The target is the transcriptional regulator MntR from Bacillota.

Target sequence: MQMNESAENYLETILILSKRLPVVRSVDIAAEMNFKKSSISVAMKHLRENGYIKVSEAGFITLTKRGLSIAEMIYERHTFLTGWLTALGVDHETAAKDACRMEHVISPDSFAAIKHFVTKSGPEH

Starting minibinder sequence: SIEEEYREAFATVSPEQLINYLAWILEDGDWFPAEDTPEEYVRRLRYIIGAVEERIAALEAEAGDIDPAIRAEFEAALDQLRAAIEEAERQ

Structure prediction before any mutation:
């Protein structure tokens, strides 16, 4: 079963929303991502069918263990890469945009190597 | 049930989290009608109001009076939800 950037973005968004909302529904995701409701409905169906989310009777979306693992990985990568690029002097908007593109395509080994180098050598800053 | 899910979800939220959530759903009210029939929309809003009222009562029972400014924000949000129900029932 193949995970793509779009699916990873949805899972990350669900995680982010769950940190500040007591419940997450598909309409909340659509509003956050500024996507059409019909596109979100299709995406949520696919995520549910593939075991990444559960949807309650009330329509509340929660991450499964599998979905949470992916969402946390992407969230960590986004946060780390944005902070690293900003520390290197890239403006925040550009850094966040580039981090968003990098977080899905970089291998786990490469991310780990970058993170190790940055935290060990430390721009300190 | 849907009603119970709202009650359970709201049972442990902080006043700040709940106020932020109410502002969030009120900011884009057309999202609810797109998924629900008018009857389902009204019923869902009633469940939300009931769960908020239960959470406020629990906070008062637990710690005494709620900060008046926070109480006012709750009352304003509840009034807007009630107005949304009245508008939906006229349609």
């Amino acid at each position: 079963m193949q995970m793509n950037e779009s699916a990873e973005n949805y899972l990350e968004t669900i995680l982010i929303l769950s940190k500040r909302l007591p419940v997450v529904r598909s309409v909340d995701i659509a509003a956050e991502m500024n996507f059409k409701k019909s596109s979100i409905s299709v995406a949520m169906k696919h995520l549910r069918e593939n075991g990444y989310i559960k949807v309650s009777e009330a329509g509340f979306i929660t991450l499964t263990k599998r979905g949470l693992s992916i969402a946390e990985m992407i969230y960590e990568r986004h946060t780390f890469l944005t902070g690293w690029l900003t520390a290197l002097g890239v403006d925040h908007e550009t850094a966040a945009k580039d981090a968003c593109r990098m977080e899905h395509v970089i291998s786990p080994d490469s991310f780990a190597a970058i993170k190790h180098f940055v935290t060990k050598s430390g721009p300190e800053h | 049930s849907i009603e119970e899910e709202y009650r359970e979800a709201f049972a442990t939220v902080s006043p700040e989290q709940l106020i932020n959530y109410l502002a969030w759903i009120l900011e884009d009210g057309d999202w609810f009608p797109a998924e629900d029939t008018p009857e389902e929309y009204v019923r869902r809003l009633r469940y939300i109001i009931g769960a908020v009222e239960e959470r406020i009562a629990a906070l008062e029972a637990e710690a005494g009076d709620i900060d008046p400014a926070i109480r006012a924000e709750f009352e304003a949000a509840l009034d807007q939800l009630r107005a949304a129900i009245e508008e939906a029932e006229r349609q």

All structures, and all judgments of whether a replacement strengthens, weakens or preserves binding, are computed rather than measured.

The E35A/R44M variant's predicted affinity sinks far below that of the starting design, which remains the current lead. Binder R44, in helix 3, hydrogen bonds to the backbone of target A58 despite lying near the positive target R25, while loop residue E35 has no stable contact. Methionine cannot donate that bond, which may contribute, but the variant has no reliable bound model and neither replacement is tested alone.

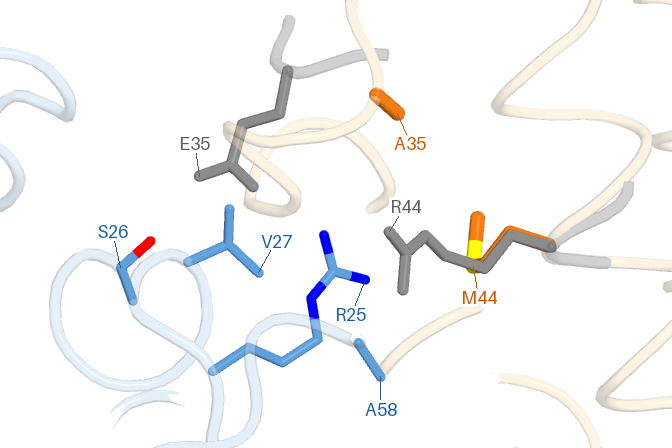
R44M and E35A overlaid on the earlier pose near target R25, S26, V27 and A58, with old side chains gray, new ones orange and target residues blue. Throughout, dashed lines are the polar contacts of just the one model drawn; the text goes by what most predictions agree on, which may be fewer bonds.

After E5A and E35N, the binder is expected to show a large loss in affinity relative to the current lead. Binder E5, in helix 1, hydrogen bonds to target S56 and the E57 backbone and rests against A58 and F60. The variant cannot be placed with confidence. Alanine lacks glutamate's reach and polar tip, so it is a likelier cause than the replacement of the unengaged E35.

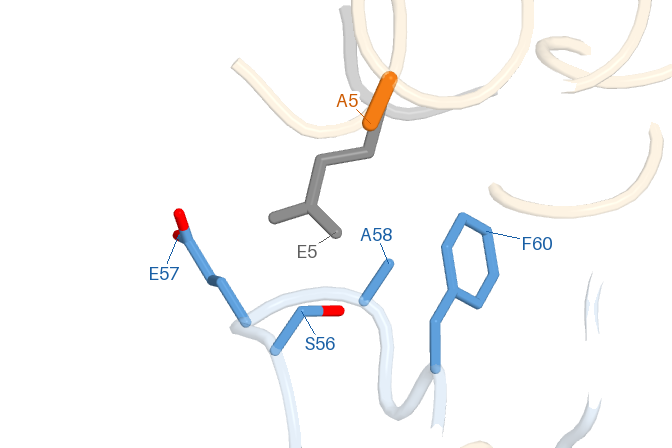
E5A overlaid on the earlier pose, with target S56, E57, A58 and F60.

Pairing E5A with W31Y gives a severe predicted impairment. Besides shortening E5, this variant puts a smaller, more polar ring at binder loop position 31, where tryptophan lies against target A31. No dependable binding arrangement emerges. The recurrence of E5A points toward position 5, although W31Y may carry its own cost.

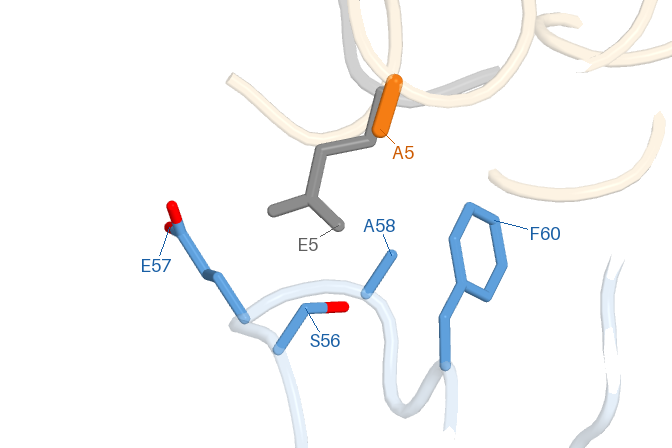
E5A superimposed on the earlier pose beside target S56, E57, A58 and F60.

The modelled grip of the I2Y/F32V variant on the target loosens greatly. Binder I2, in helix 1, contacts target E57 and A58, and loop residue F32 lies against target R25. Valine cannot offer arginine a flat aromatic face, and tyrosine may fit poorly at position 2, but without a trustworthy complex both explanations are conjecture.

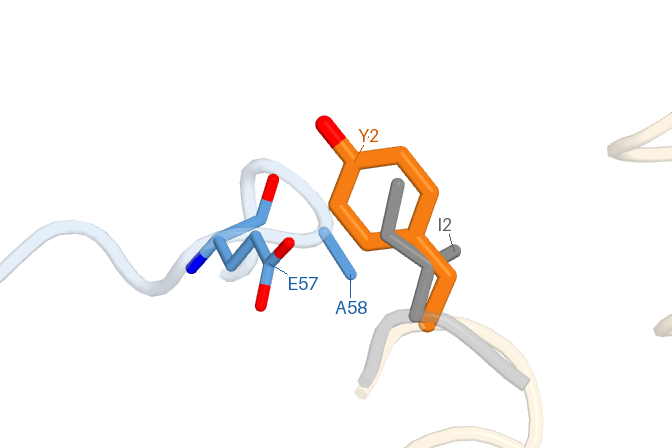
I2Y overlaid on the earlier pose, with target E57 and A58.

Binding after I2H and R44D is predicted to improve, and this variant becomes the current lead. Binder H2 keeps the contacts with target E57 and A58 and adds a hydrogen bond to the E57 backbone, which an isoleucine side chain cannot make. Binder D44 gives up the bond to A58 and only grazes target R25, but no longer presents it with a like charge. The new bond, relief of repulsion, or both could account for the gain.

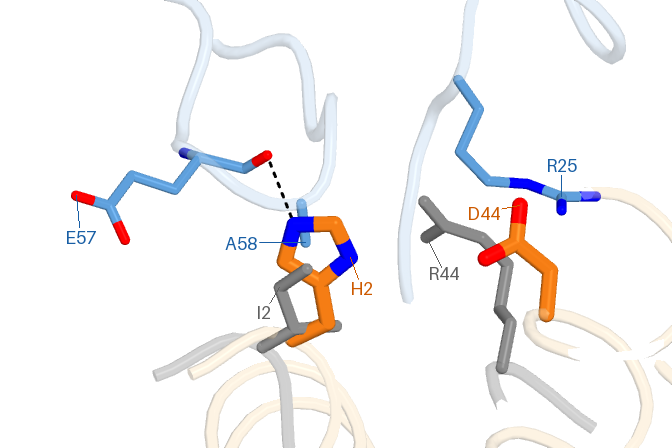
I2H and R44D with target R25, E57 and A58.

The A9L/F10M variant's computed affinity falls far below that of the current lead. In binder helix 1, A9 only brushes target P22, V23 and F60, while F10 rests on P22. The variant's placement is uncertain. Aromatic rings pair well with proline, so flexible methionine may be a poor substitute, and leucine may crowd the neighboring surface.

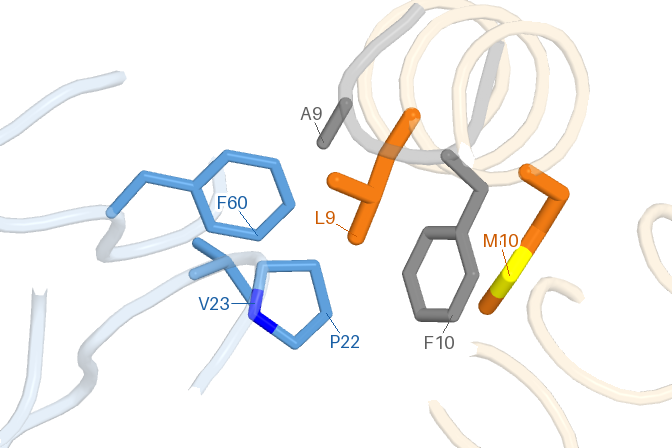
A9L and F10M with target P22, V23 and F60.

After E5L and Y21D, the binder is predicted to lose much of the current lead's affinity. Leucine approaches glutamate in size but cannot reproduce its hydrogen bonds, here to target S56 and the A58 backbone. Binder Y21, in helix 2, covers target L21, P22 and V23, a nonpolar stretch that should suit a short, charged aspartate poorly. Either replacement could explain why no convincing complex is found.

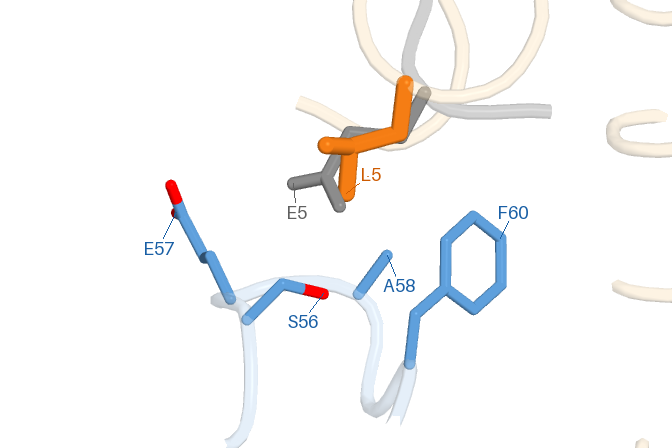
E5L with target S56, E57, A58 and F60.

F10Y with P33E amounts to a large expected impairment. In the current lead, binder F10 meets target P22 and loop residue P33 lies against target K37, whereas the variant's contacts cannot be assigned reliably. The added hydroxyl may be hard to bury, or removing proline may let the loop flex. Any attraction between glutamate and K37 appears insufficient to compensate.

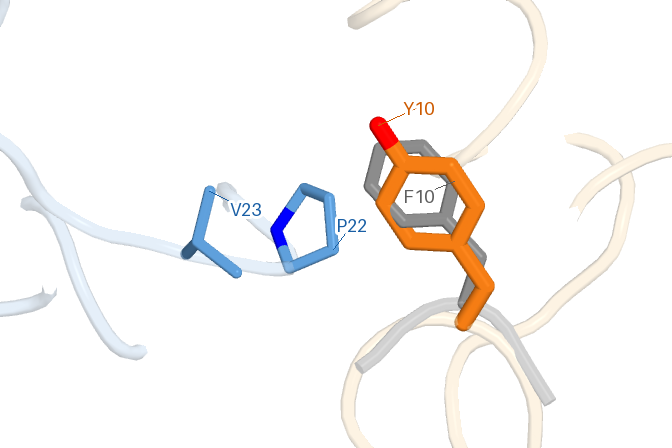
F10Y with target P22 and V23.

The predicted grip of the E5S/F10R variant loosens sharply, and its position on the target is poorly defined. Serine can hydrogen bond but is probably too short to span target S56 and the A58 backbone as binder E5 does. Arginine substitutes a flexible, charged chain for the ring against target P22. Their separate costs are unknown.

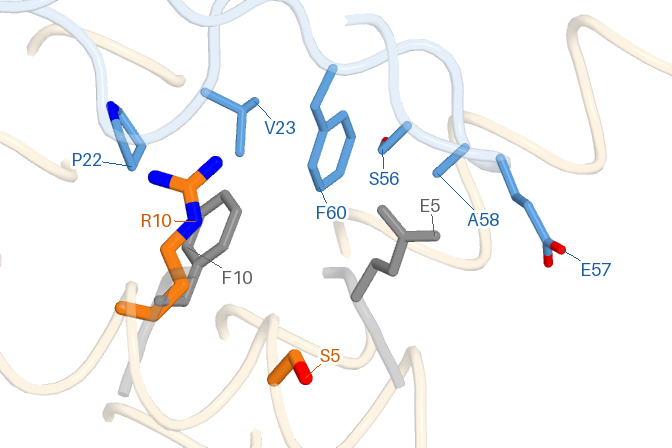
E5S and F10R overlaid on the earlier pose, with target P22, V23, S56, E57, A58 and F60.

Binding after W24Q and P33W is computed to be greatly reduced. Binder W24, in helix 2, spreads across target L17, L21, D28 and E32 and hydrogen bonds to that aspartate. Glutamine retains only L21 of these and bonds to target R20 instead. Binder W33 loses proline's contact with target K37 and finds no lasting partner. Although binder V13 now reaches target P22, the gains seem too small to offset the lost packing.

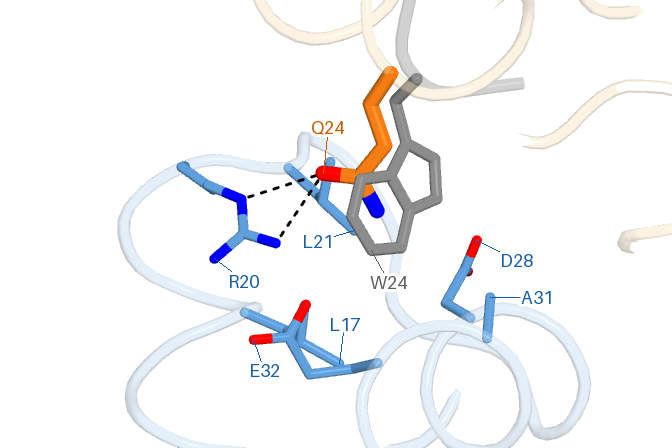
W24Q with target L17, R20, L21, D28, A31 and E32.

The Y21W/P33E variant's expected affinity drops far below that of the current lead. Binder W21 keeps target P22 and V23 but loses L21, and E33 does not hold target K37. The binder shifts: its V13 meets target P22, and its W31 contacts target V23 and makes a backbone hydrogen bond to R25. Meanwhile, binder W24 loses target L17, L21 and the bond to D28. The larger ring at position 21 may displace W24, though the altered loop could also contribute.

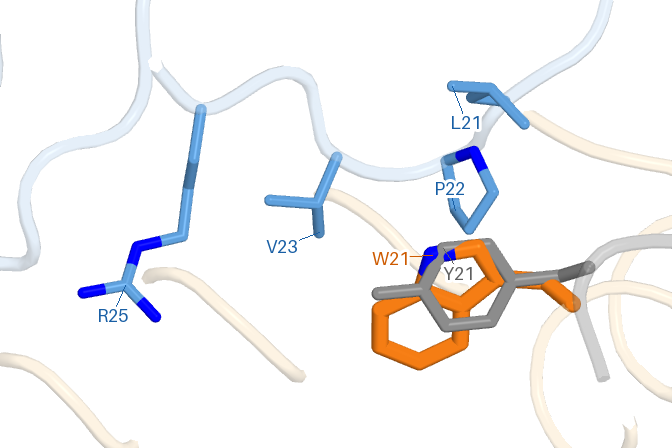
Y21W with target L21, P22, V23 and R25.

After A9K and E35D, the binder shows a predicted loss in affinity relative to the current lead. Binder K9 lies against target V23 and F60, which alanine scarcely reaches. In the current lead, however, binder E35 contacts target K37 and hydrogen bonds to the S38 backbone, and D35 keeps neither interaction. Shortening the acid by one methylene may cost more than lysine adds, or lysine may itself be unfavorable.

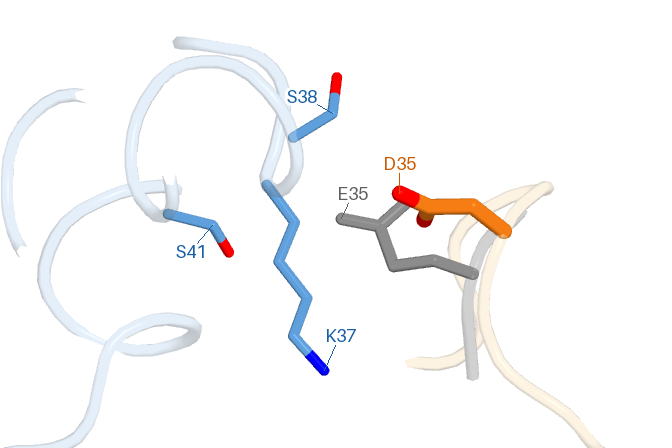
E35D with target K37, S38 and S41.

D28H with D30G yields a predicted improvement, and both replacements enter the current lead. In binder helix 2, H28 settles against target A31, which aspartate only skims, and binder V13 gains contact with target P22. An imidazole ring plausibly suits alanine's methyl group better than a carboxylate does. Loop position 30 has no persistent contact before or after, so contacts cannot explain any contribution from glycine.

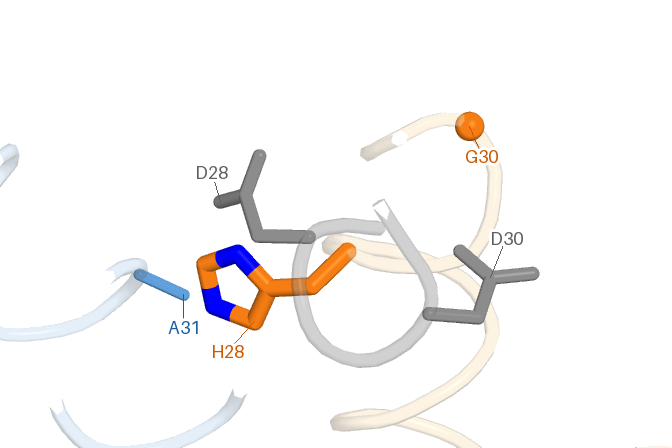
Binder replacements D28H and D30G with target A31.

The modelled grip of the H2M/D44R variant tightens, making it the current lead. Binder M2 keeps contact with target A58 but gives up histidine's packing and hydrogen bond at E57. Binder D44 by now forms a salt bridge with target R25. The restored arginine instead lies against R25, despite their like charges, and again bonds to the A58 backbone.

Elsewhere, binder F32 gains target S26 and K37, and binder E35 forms a salt bridge with R25. Binder Y6 loses a hydrogen bond to R25, and binder V13 and D36 part from target P22 and K37, respectively. The acidic loop may now offset the repulsion between the arginines. Since opposite exchanges at position 44 each accompany a gain, its preference may depend on its surroundings, or position 2 may drive the results.

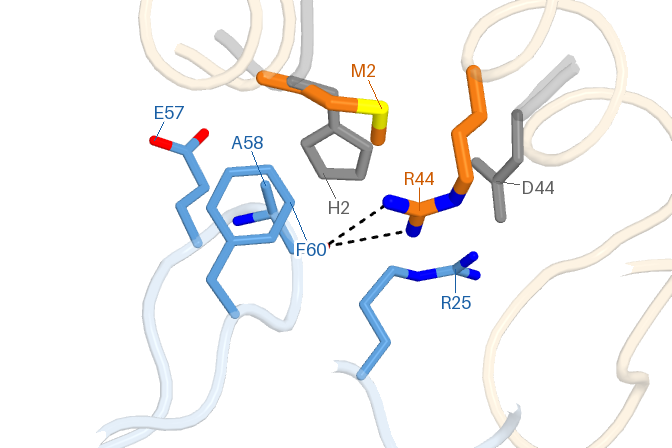
D44R and H2M with target R25, E57, A58 and F60.

Binding after E5N and Y6L is predicted to be much reduced. Binder E5 bonds to target S56 and the backbones of E57 and A58, and both it and its helix 1 neighbor Y6 rest against target F60. Asparagine may fall short of these partners, and leucine removes an aromatic pairing, but the variant gives no reliable structure in which to check either idea.

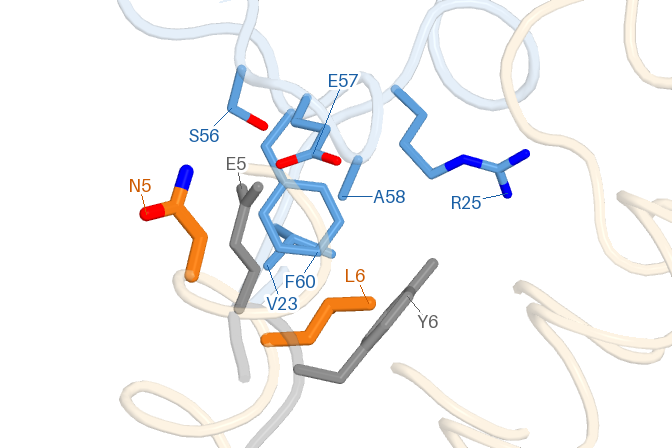
E5N and Y6L overlaid on the earlier pose, with target V23, R25, S56, E57, A58 and F60.

The S1D/H28Y variant's predicted affinity stays about level with that of the current lead, and neither replacement is kept. At the binder's N terminus, S1 hardly reaches target E57, whereas D1 hydrogen bonds to it through its own backbone. Binder Y28 contacts target A31 as histidine does. Either ring seems adequate there, and a bond from a mobile chain end may add little.

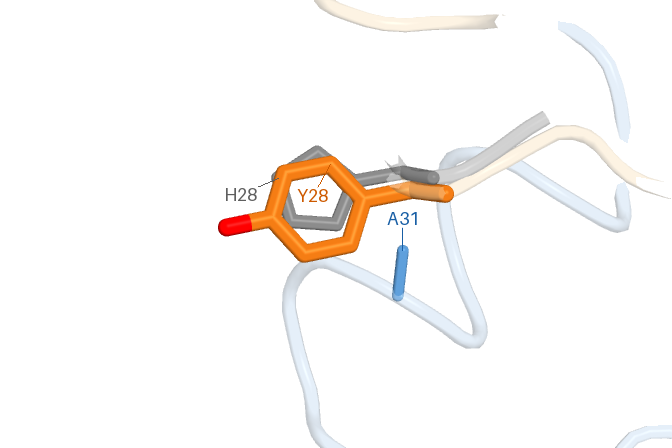
H28Y with target A31.

The best design overall is the H2M/D44R variant, which differs from the start by I2M, D28H and D30G. It has a confidently modelled interface and is predicted to bind far better than the starting design.

Its sequence is: SMEEEYREAFATVSPEQLINYLAWILEHGGWFPAEDTPEEYVRRLRYIIGAVEERIAALEAEAGDIDPAIRAEFEAALDQLRAAIEEAERQ

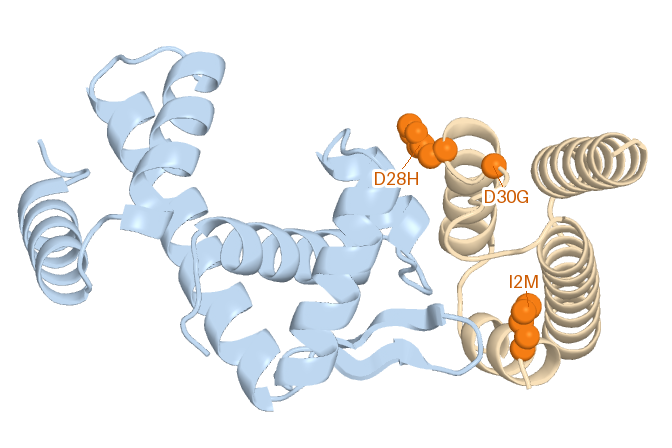
The whole final complex, with the target pale blue, the binder pale orange and side chains that differ from the start as orange spheres.

The predictions favor a binder that covers MntR's nonpolar patches with aromatic rings and reaches its polar groups with long side chains, although every variant pairs two replacements, so single-position preferences are inferred. In helix 1, they favor glutamate at 5 for target S56 and the adjoining backbone, tyrosine at 6 for F60, phenylalanine at 10 for P22 and methionine at 2 for A58, with position 9 left small. In helix 2, they favor tyrosine at 21 across target L21, P22 and V23, tryptophan at 24 for L17, L21 and D28, and histidine or tyrosine at 28 for A31.

In the binder loop, the favored arrangement has G30, F32 against target S26, V27 and K37, and P33 also against K37. Binder E35 and D36 pair with target R25, a setting that accommodates binder R44 and its bond to target A58. The predictions argue against shortening E5 or making it nonpolar, shortening E35, removing P33, or trading the interface rings for small or charged side chains. Even the conservative exchanges F10Y and Y21W occur only in variants expected to bind far more weakly.